Designing a minibinder against a Mycobacteroides bacteriophage protein

The chemical problem at this site was how to cover a long, largely helical surface where leucines, valines and aromatic rings lay among charged and polar groups. Burying nonpolar side chains is generally favorable, but a polar group stripped of water needs a new partner. The target was a bacteriophage protein from Mycobacteroides, and the binder was an 83-residue design that laid two helices against it. All structures and binding effects here were computed, and none is an experimental finding.

Target sequence: MSELTTRARAVLDGVTEGPWEVGENDDEVLSVGAGTFLSDPDDYKSTDLIYSVDLAGIELDSADYAQLQRDAAFVSAARTMLPELIEENERLEREVAALKAGFSKSAFSARDAFGQPSSGLP

Starting binder: YDDDDEDDDEEEDELDELKKTMKKKLKRLEELLEGFEEALKNSGSSKKSTKILELLMVILEALIEVLKDNLDEIDRRAERRRW

Computed backbone of the complex, before any changes:
């Protein structure tokens, strides 16, 4: 495993834990928060604010609003994707290392270990 | 011994598939990084929010660099074999 991937995990450990959720706050703020909960029946609060955008002057049926919604959704989704992306990198690094060491050439021995008939049933 | 030629072909195919997978993921990571850059342009001026997004970008940049380094290493090994 490379130092860069180890560093990526260390940086992720310092990032506020997820899940991150797009919140419906007051009319003029679009937010993404962590540790969200209902403070009132349709009013979400967050323990940590991750991302926010001022909606003042933005029409709710405008292309600008739609883009801001997509950006917030993207930020929310990213927190879930990053652990998976790091894991994928680690897997690829192991595959590169195994190919360089010739590890895939021992697949013949793995076939012998894999063959397992039913245990004594007729 | 009849398996040596087949094993050489399988290794080269596995290397090509690994390169293809790595290039595909690299493109995805670069697209994600562009998404964060766009989100930063539209975000409010909160220093905390900016810092958190920058940490995510640091993570993505590290992952991108790892993939690029491994792709370059694979290419250098392949060039030595052809030579």
């Amino acid at each position: 495993m490379s130092e860069l991937t180890t560093r990526a995990r260390a940086v992720l450990d310092g990032v506020t834990e997820g899940p991150w959720e797009v919140g419906e706050n007051d009319d003029e703020v679009l937010s993404v928060g962590a540790g969200t909960f209902l403070s009132d029946p349709d009013d979400y609060k967050s323990t940590d604010l991750i991302y926010s955008v001022d909606l003042a002057g933005i029409e709710l049926d405008s292309a600008d609003y739609a883009q801001l919604q997509r950006d917030a959704a993207f930020v929310s989704a990213a927190r879930t994707m990053l652990p998976e992306l790091i894991e994928e990198n680690e897997r690829l690094e192991r595959e590169v290392a195994a190919l360089k060491a010739g590890f895939s050439k021992s697949a013949f021995s793995a076939r012998d270990a894999f063959g397992q008939p039913s245990s004594g049933l007729p | 011994y009849d398996d040596d030629d087949e094993d050489d072909d399988e290794e080269e195919d596995e290397l090509d598939e690994l390169k293809k997978t790595m290039k595909k993921k690299l493109k995805r990571l670069e697209e994600l990084l562009e998404g964060f850059e766009e989100a930063l342009k539209n975000s409010g001026s909160s220093k905390k929010s900016t810092k958190i997004l920058e940490l995510l970008m640091v993570i993505l940049e590290a992952l991108i660099e790892v993939l690029k380094d491994n792709l370059d290493e694979i290419d250098r090994r392949a060039e030595r074999r052809r030579w």

Every mutation was made in the binder, and each candidate was compared with the baseline, the best design up to that point.

1. Per the predictions, E11M/K25Q appeared to boost binding. In the first helix, Glu11 had lacked a steady partner, whereas methionine reached target Gly102 and Phe103. Gln25 gave up lysine's salt bridge to target Glu88 but hydrogen-bonded to target Asn89 and the Leu85 backbone. Either the added nonpolar contact or the well-paired amide could have helped, and both were carried into the new baseline.

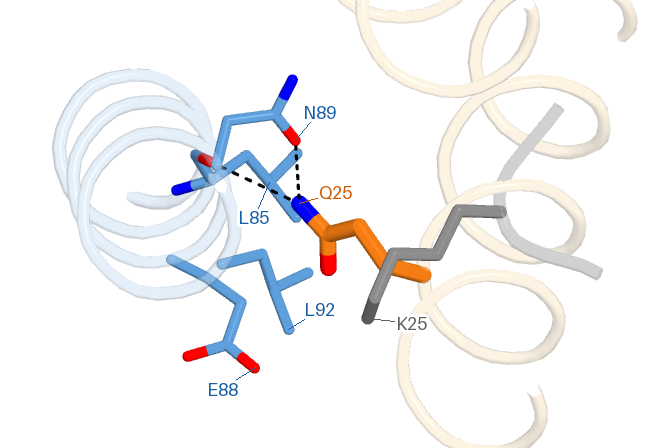
K25Q is shown with the old side chain in gray, the new one in orange, and target Leu85, Glu88, Asn89 and Leu92 in blue. Each close-up shows one of several predicted models, with close polar atoms joined by dashes; some don't hold up in repeat predictions, and the text doesn't count them.

2. D4N/M22V/L55V appeared inconsequential for predicted binding, so the baseline stood. Binder position 4 had no stable contact either way. Val22 kept target Leu92 but lost Val96, and Val55, in the second helix, only grazed target Val11 and Val15. These nonpolar contacts seemed to tolerate trimming.

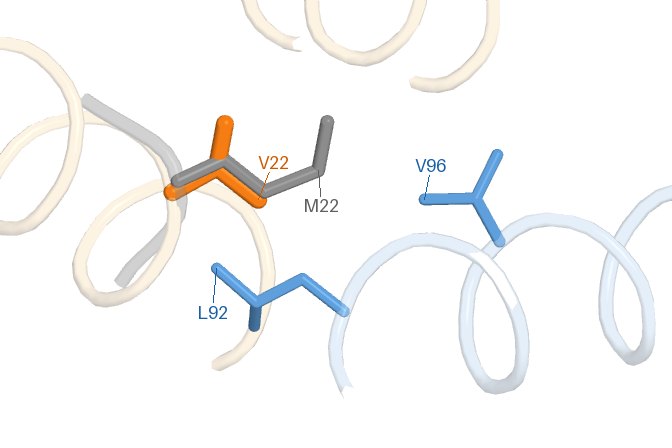
M22V is shown with target Leu92 and Val96.

3. The L29Y/E73Y variant's modelled engagement with the target likely remained steady, and neither mutation was kept. Tyr29 added hydrogen bonds to target Asn89 and the Leu85 backbone, just as binder Gln25 lost its bonds to them, suggesting an exchange with no net gain. Tyr73 lay against target Lys100, as glutamate had.

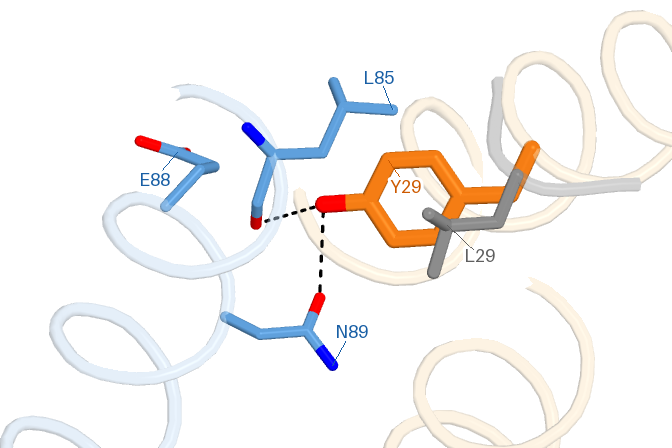
L29Y is shown with target Leu85, Glu88 and Asn89.

4. In the model, L32V/L63I appeared neutral, leaving the baseline unchanged. Val32 lost target Met81 but held Phe74 and Leu85. Ile63, midway along the second helix, lost target Ala8 while retaining Ile86 and Asn89. Both replacements stayed nonpolar and apparently preserved enough packing.

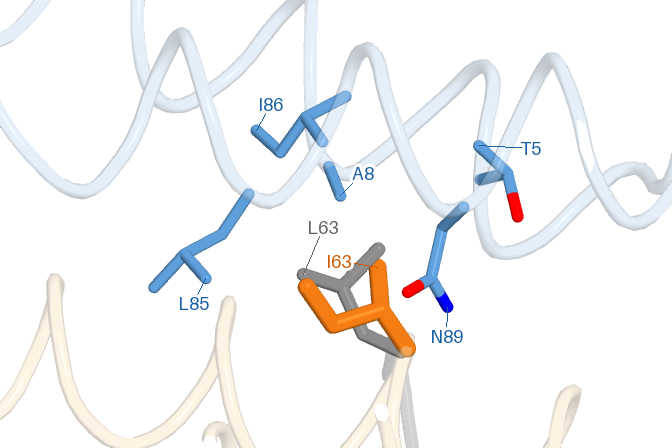
L63I is shown with target Ala8, Leu85, Ile86 and Asn89.

5. M22V/Q25Y/N42V appeared strongly detrimental to predicted binding and was discarded. Tyr25 spread over target Leu85, Glu88, Asn89 and Leu92 but lost glutamine's hydrogen bond to Asn89. Val42 could not replace asparagine's bond to target Asp71. Val22 again lost target Val96, which had been tolerated in candidate 2, so suspicion fell on the other two mutations.

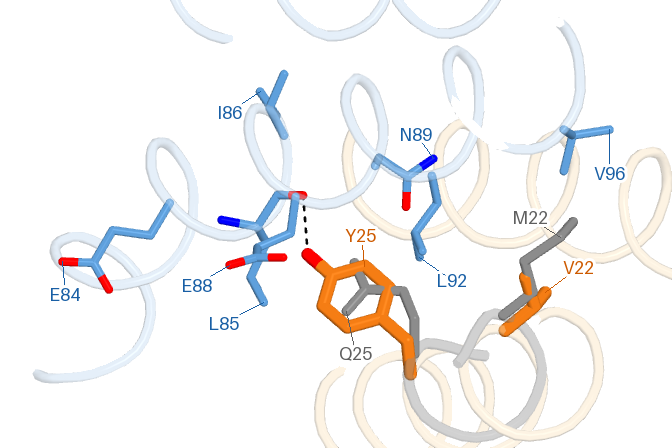
Q25Y and M22V are shown with target Leu85, Glu88, Asn89, Leu92 and Val96.

6. The Q25Y/K48I/L56M variant's computed engagement likely faded sharply, and it was dropped. Ile48 lost lysine's marginal contacts, while Met56 kept leucine's partners and added target Ala78 and Arg79. This time Tyr25 did hydrogen-bond to target Asn89, so a missing bond could not explain both tyrosine results. The ring may have been too bulky, though it was never tested alone.

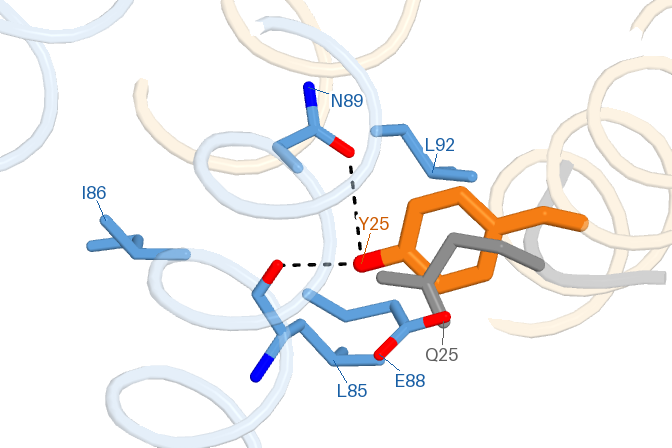
Q25Y is shown with target Leu85, Glu88, Asn89 and Leu92.

7. Per the predictions, L55I/L63H appeared neutral, and the baseline held. Ile55 loosened its contact with target Val11 and Val15. His63 traded target Ala8 for Thr5, still reached Ile86 and added a hydrogen bond to Asn89. A polar ring seemed acceptable here, perhaps because it still filled the space.

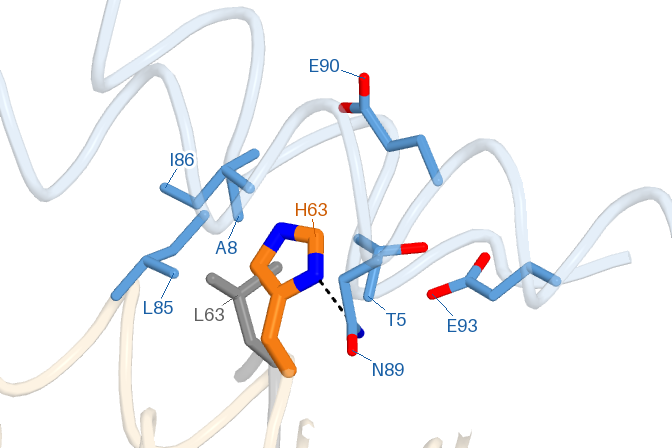
L63H is shown with target Thr5, Ala8, Ile86 and Asn89.

8. Y1L/R28Q/L53S appeared detrimental to modelled binding and was set aside. Binder position 1 stayed off the target, and position 28 only brushed target Leu85 before and after. The clearest change was early in the second helix, where small, polar Ser53 lost leucine's packing against target Tyr51, plausibly leaving that ring less covered.

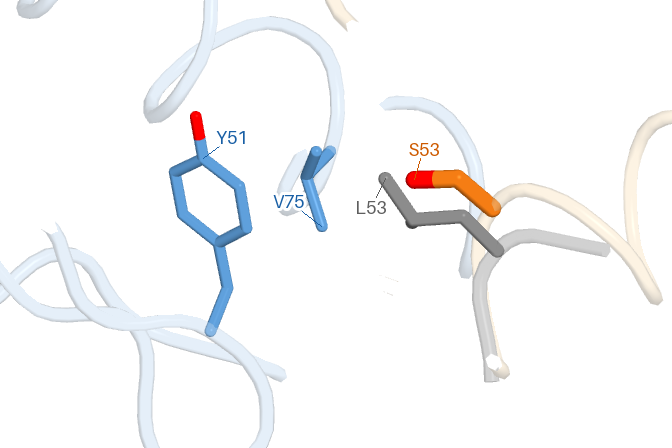
L53S is shown with target Tyr51 and Val75.

9. The Q25H/V66A variant's predicted engagement likely held level, so the baseline remained. His25 reproduced glutamine's hydrogen bonds to target Asn89 and the Leu85 backbone, consistent with room for a polar ring smaller than tyrosine. Ala66 kept target Leu4 and lost Glu93 at no evident cost.

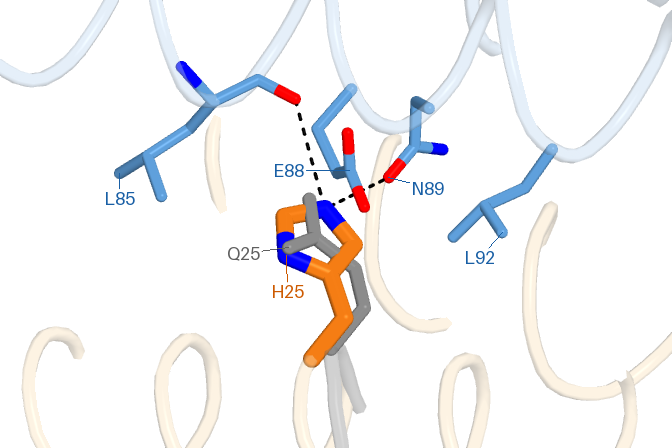
Q25H is shown with target Leu85, Glu88, Asn89 and Leu92.

10. In the model, A62V/L63T appeared to compromise binding severely, and the pair was rejected. Val62 touched target Leu4, as alanine had. Thr63 retained target Asn89 but lost Ala8 and Ile86. Because the tolerated isoleucine and histidine had also lost Ala8, Ile86 looked like the more important partner, although Val62 might have contributed.

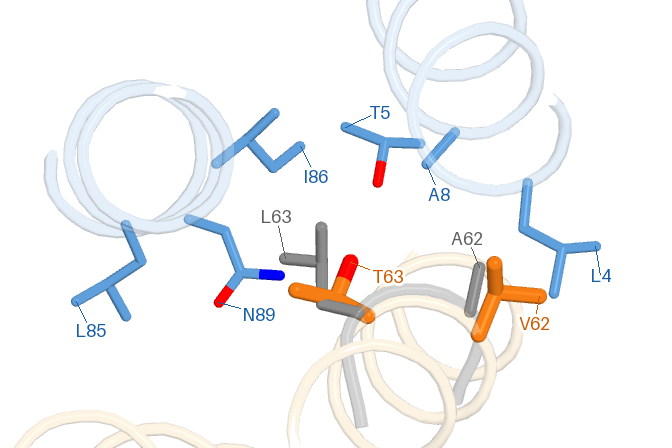
L63T and A62V are shown with target Leu4, Ala8, Ile86 and Asn89.

11. R28V/L63N/E73D appeared highly detrimental to computed binding and was not kept. Val28 settled against target Leu85, and Asp73 formed a salt bridge with target Lys100, both seemingly favorable. Asn63 added a hydrogen bond to target Asn89 but, like threonine, lost Ala8 and Ile86. The recurrence suggested that polar bonds could not replace packing against Ile86.

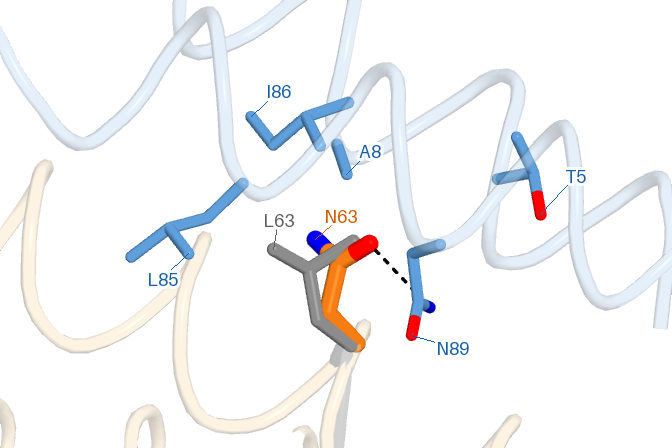
L63N is shown with target Ala8, Ile86 and Asn89.

12. The L18M/V66N variant's modelled engagement likely stayed the same, as did the baseline. Met18, in the first helix, lost target Val96 while keeping Glu95 and Leu99. Asn66 retained valine's contacts and added hydrogen bonds to target Asn89 and Glu93. These may only have repaid the cost of removing water from the amide.

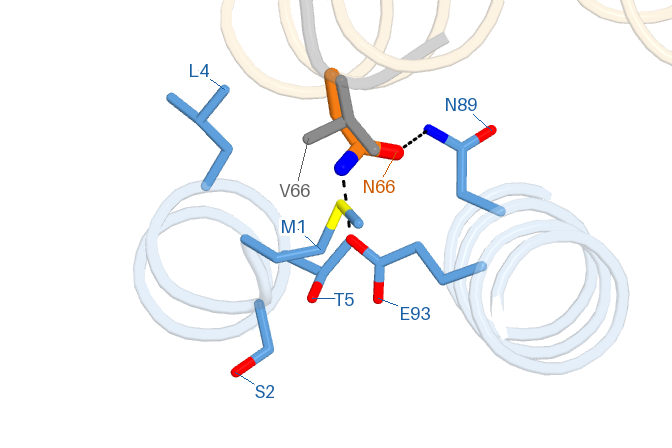
V66N is shown with target Leu4, Asn89 and Glu93.

13. Per the predictions, E65K/L67V/E73A appeared neutral and was not adopted. Lys65 lay against target Leu4 despite the charge reversal, Val67 drew back from target Asn89, and Ala73 lost target Lys100. None of the original side chains, all in the second helix, seemed essential.

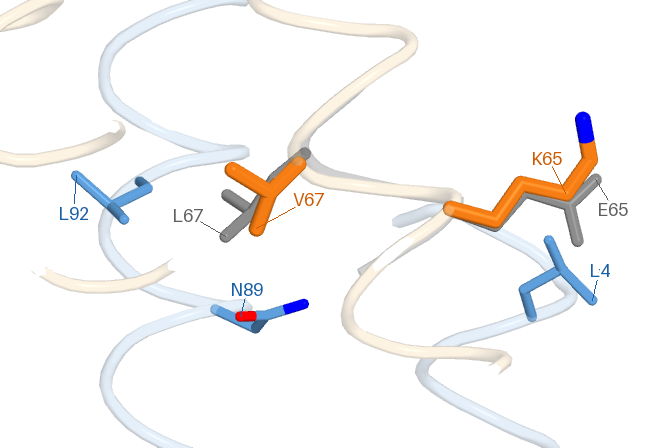
E65K and L67V are shown with target Leu4, Asn89 and Leu92.

14. Y1L/L15R appeared inconsequential for computed binding, leaving the baseline in place. Binder position 1 again made no lasting contact. Arg15 gave up leucine's packing on target Phe103 and only skimmed Leu99. At this end of the interface, the charged group could presumably stay in water.

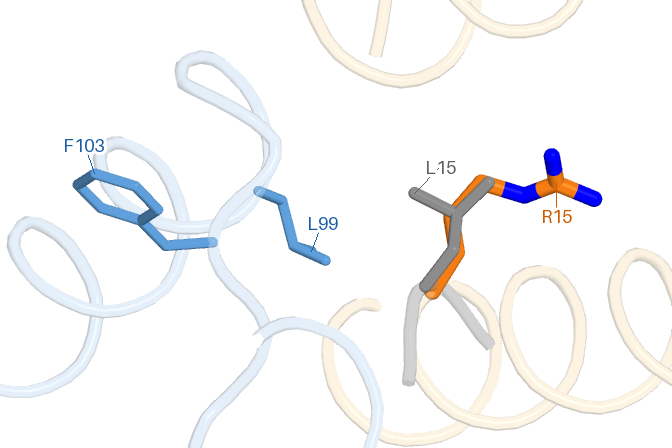
L15R is shown with target Leu99 and Phe103.

15. The L53Y/L56A/E73D variant's predicted engagement likely faded, and it was discarded. Tyr53 kept target Tyr51 and added Val75, while Asp73 again paired with target Lys100. Ala56, however, lost target Val15 and Trp20 and scarcely reached Leu82. A gap in this hydrophobic cluster was the likeliest cause, though the mutations were not separated.

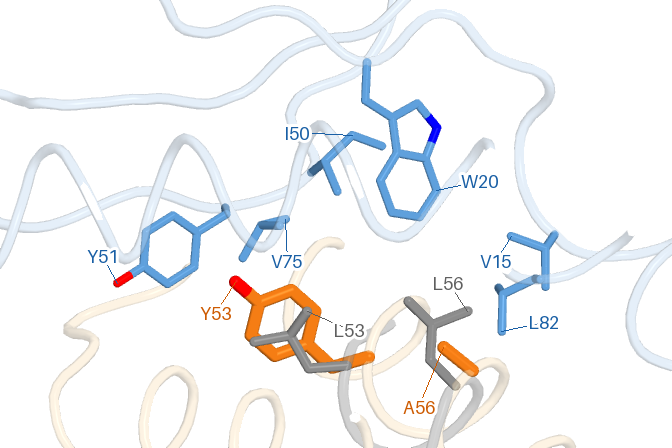
L53Y and L56A are shown with target Val15, Trp20, Tyr51, Val75 and Leu82.

16. In the model, A39G/E65N appeared to compromise binding and was dropped. Gly39, late in the first helix, lost alanine's packing and backbone hydrogen bond with target Tyr51, and Asn65 withdrew from target Leu4. Either loss of packing could have mattered, and glycine also tends to destabilize helices.

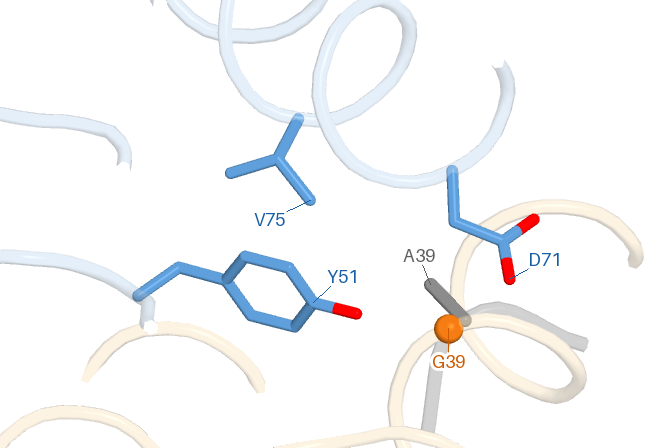
A39G is shown with target Tyr51, Asp71 and Val75.

17. F36L/A39V/V66S appeared beneficial to predicted binding and became the baseline. Leu36 kept target Phe74 and released Ala78, which binder Leu32 picked up. Val39 packed against target Tyr51 and Asp71 without the backbone hydrogen bond, suggesting that glycine had suffered for another reason. Ser66 kept target Leu4 and hydrogen-bonded to Thr5 and Glu93. The gain came despite binder Asn42 losing its bond to target Asp71, and no single mutation could be credited.

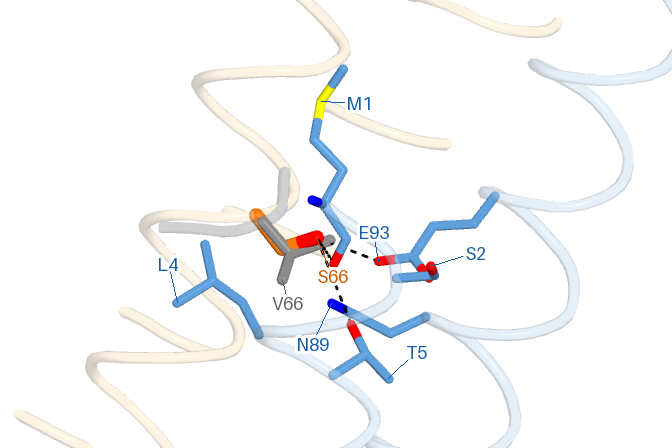
V66S is shown with target Leu4, Thr5 and Glu93.

The best design overall was candidate 17, carrying E11M/K25Q/F36L/A39V/V66S. It was predicted to bind far better than the start, with a confidently modelled interface.

Final binder: YDDDDEDDDEMEDELDELKKTMKKQLKRLEELLEGLEEVLKNSGSSKKSTKILELLMVILEALIESLKDNLDEIDRRAERRRW

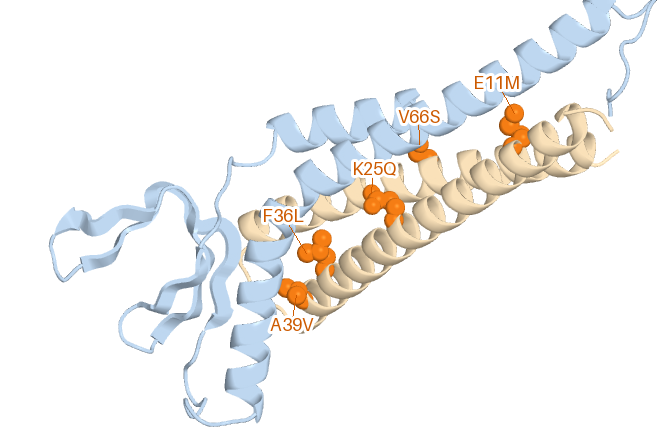
The final complex is shown with the target in pale blue, the binder in pale orange, and side chains that differ from the start as orange spheres.

The predictions favored a nonpolar core, with binder Leu56 against target Val15, Trp20 and Leu82, and a side chain at binder position 63 able to reach target Ile86, as leucine, isoleucine and histidine did. Binder Ile59, never varied, packed alongside them. Near target Tyr51 and Val75, the favored binder residues were Val39 and Leu53, with Leu32 and Leu36 covering target Phe74.

Polar partners were also part of the preferred design: glutamine at binder position 25 for target Asn89 and the Leu85 backbone, with histidine a comparable alternative, and serine at 66 for target Thr5 and Glu93. Binder Met11 extended the interface to target Phe103.

With the caution that every mutation was tested in combination, the predictions argued against tyrosine at binder position 25, threonine or asparagine at 63, and shrinking 39, 53 or 56. An added hydrogen bond or salt bridge did not appear to rescue designs that had lost core packing.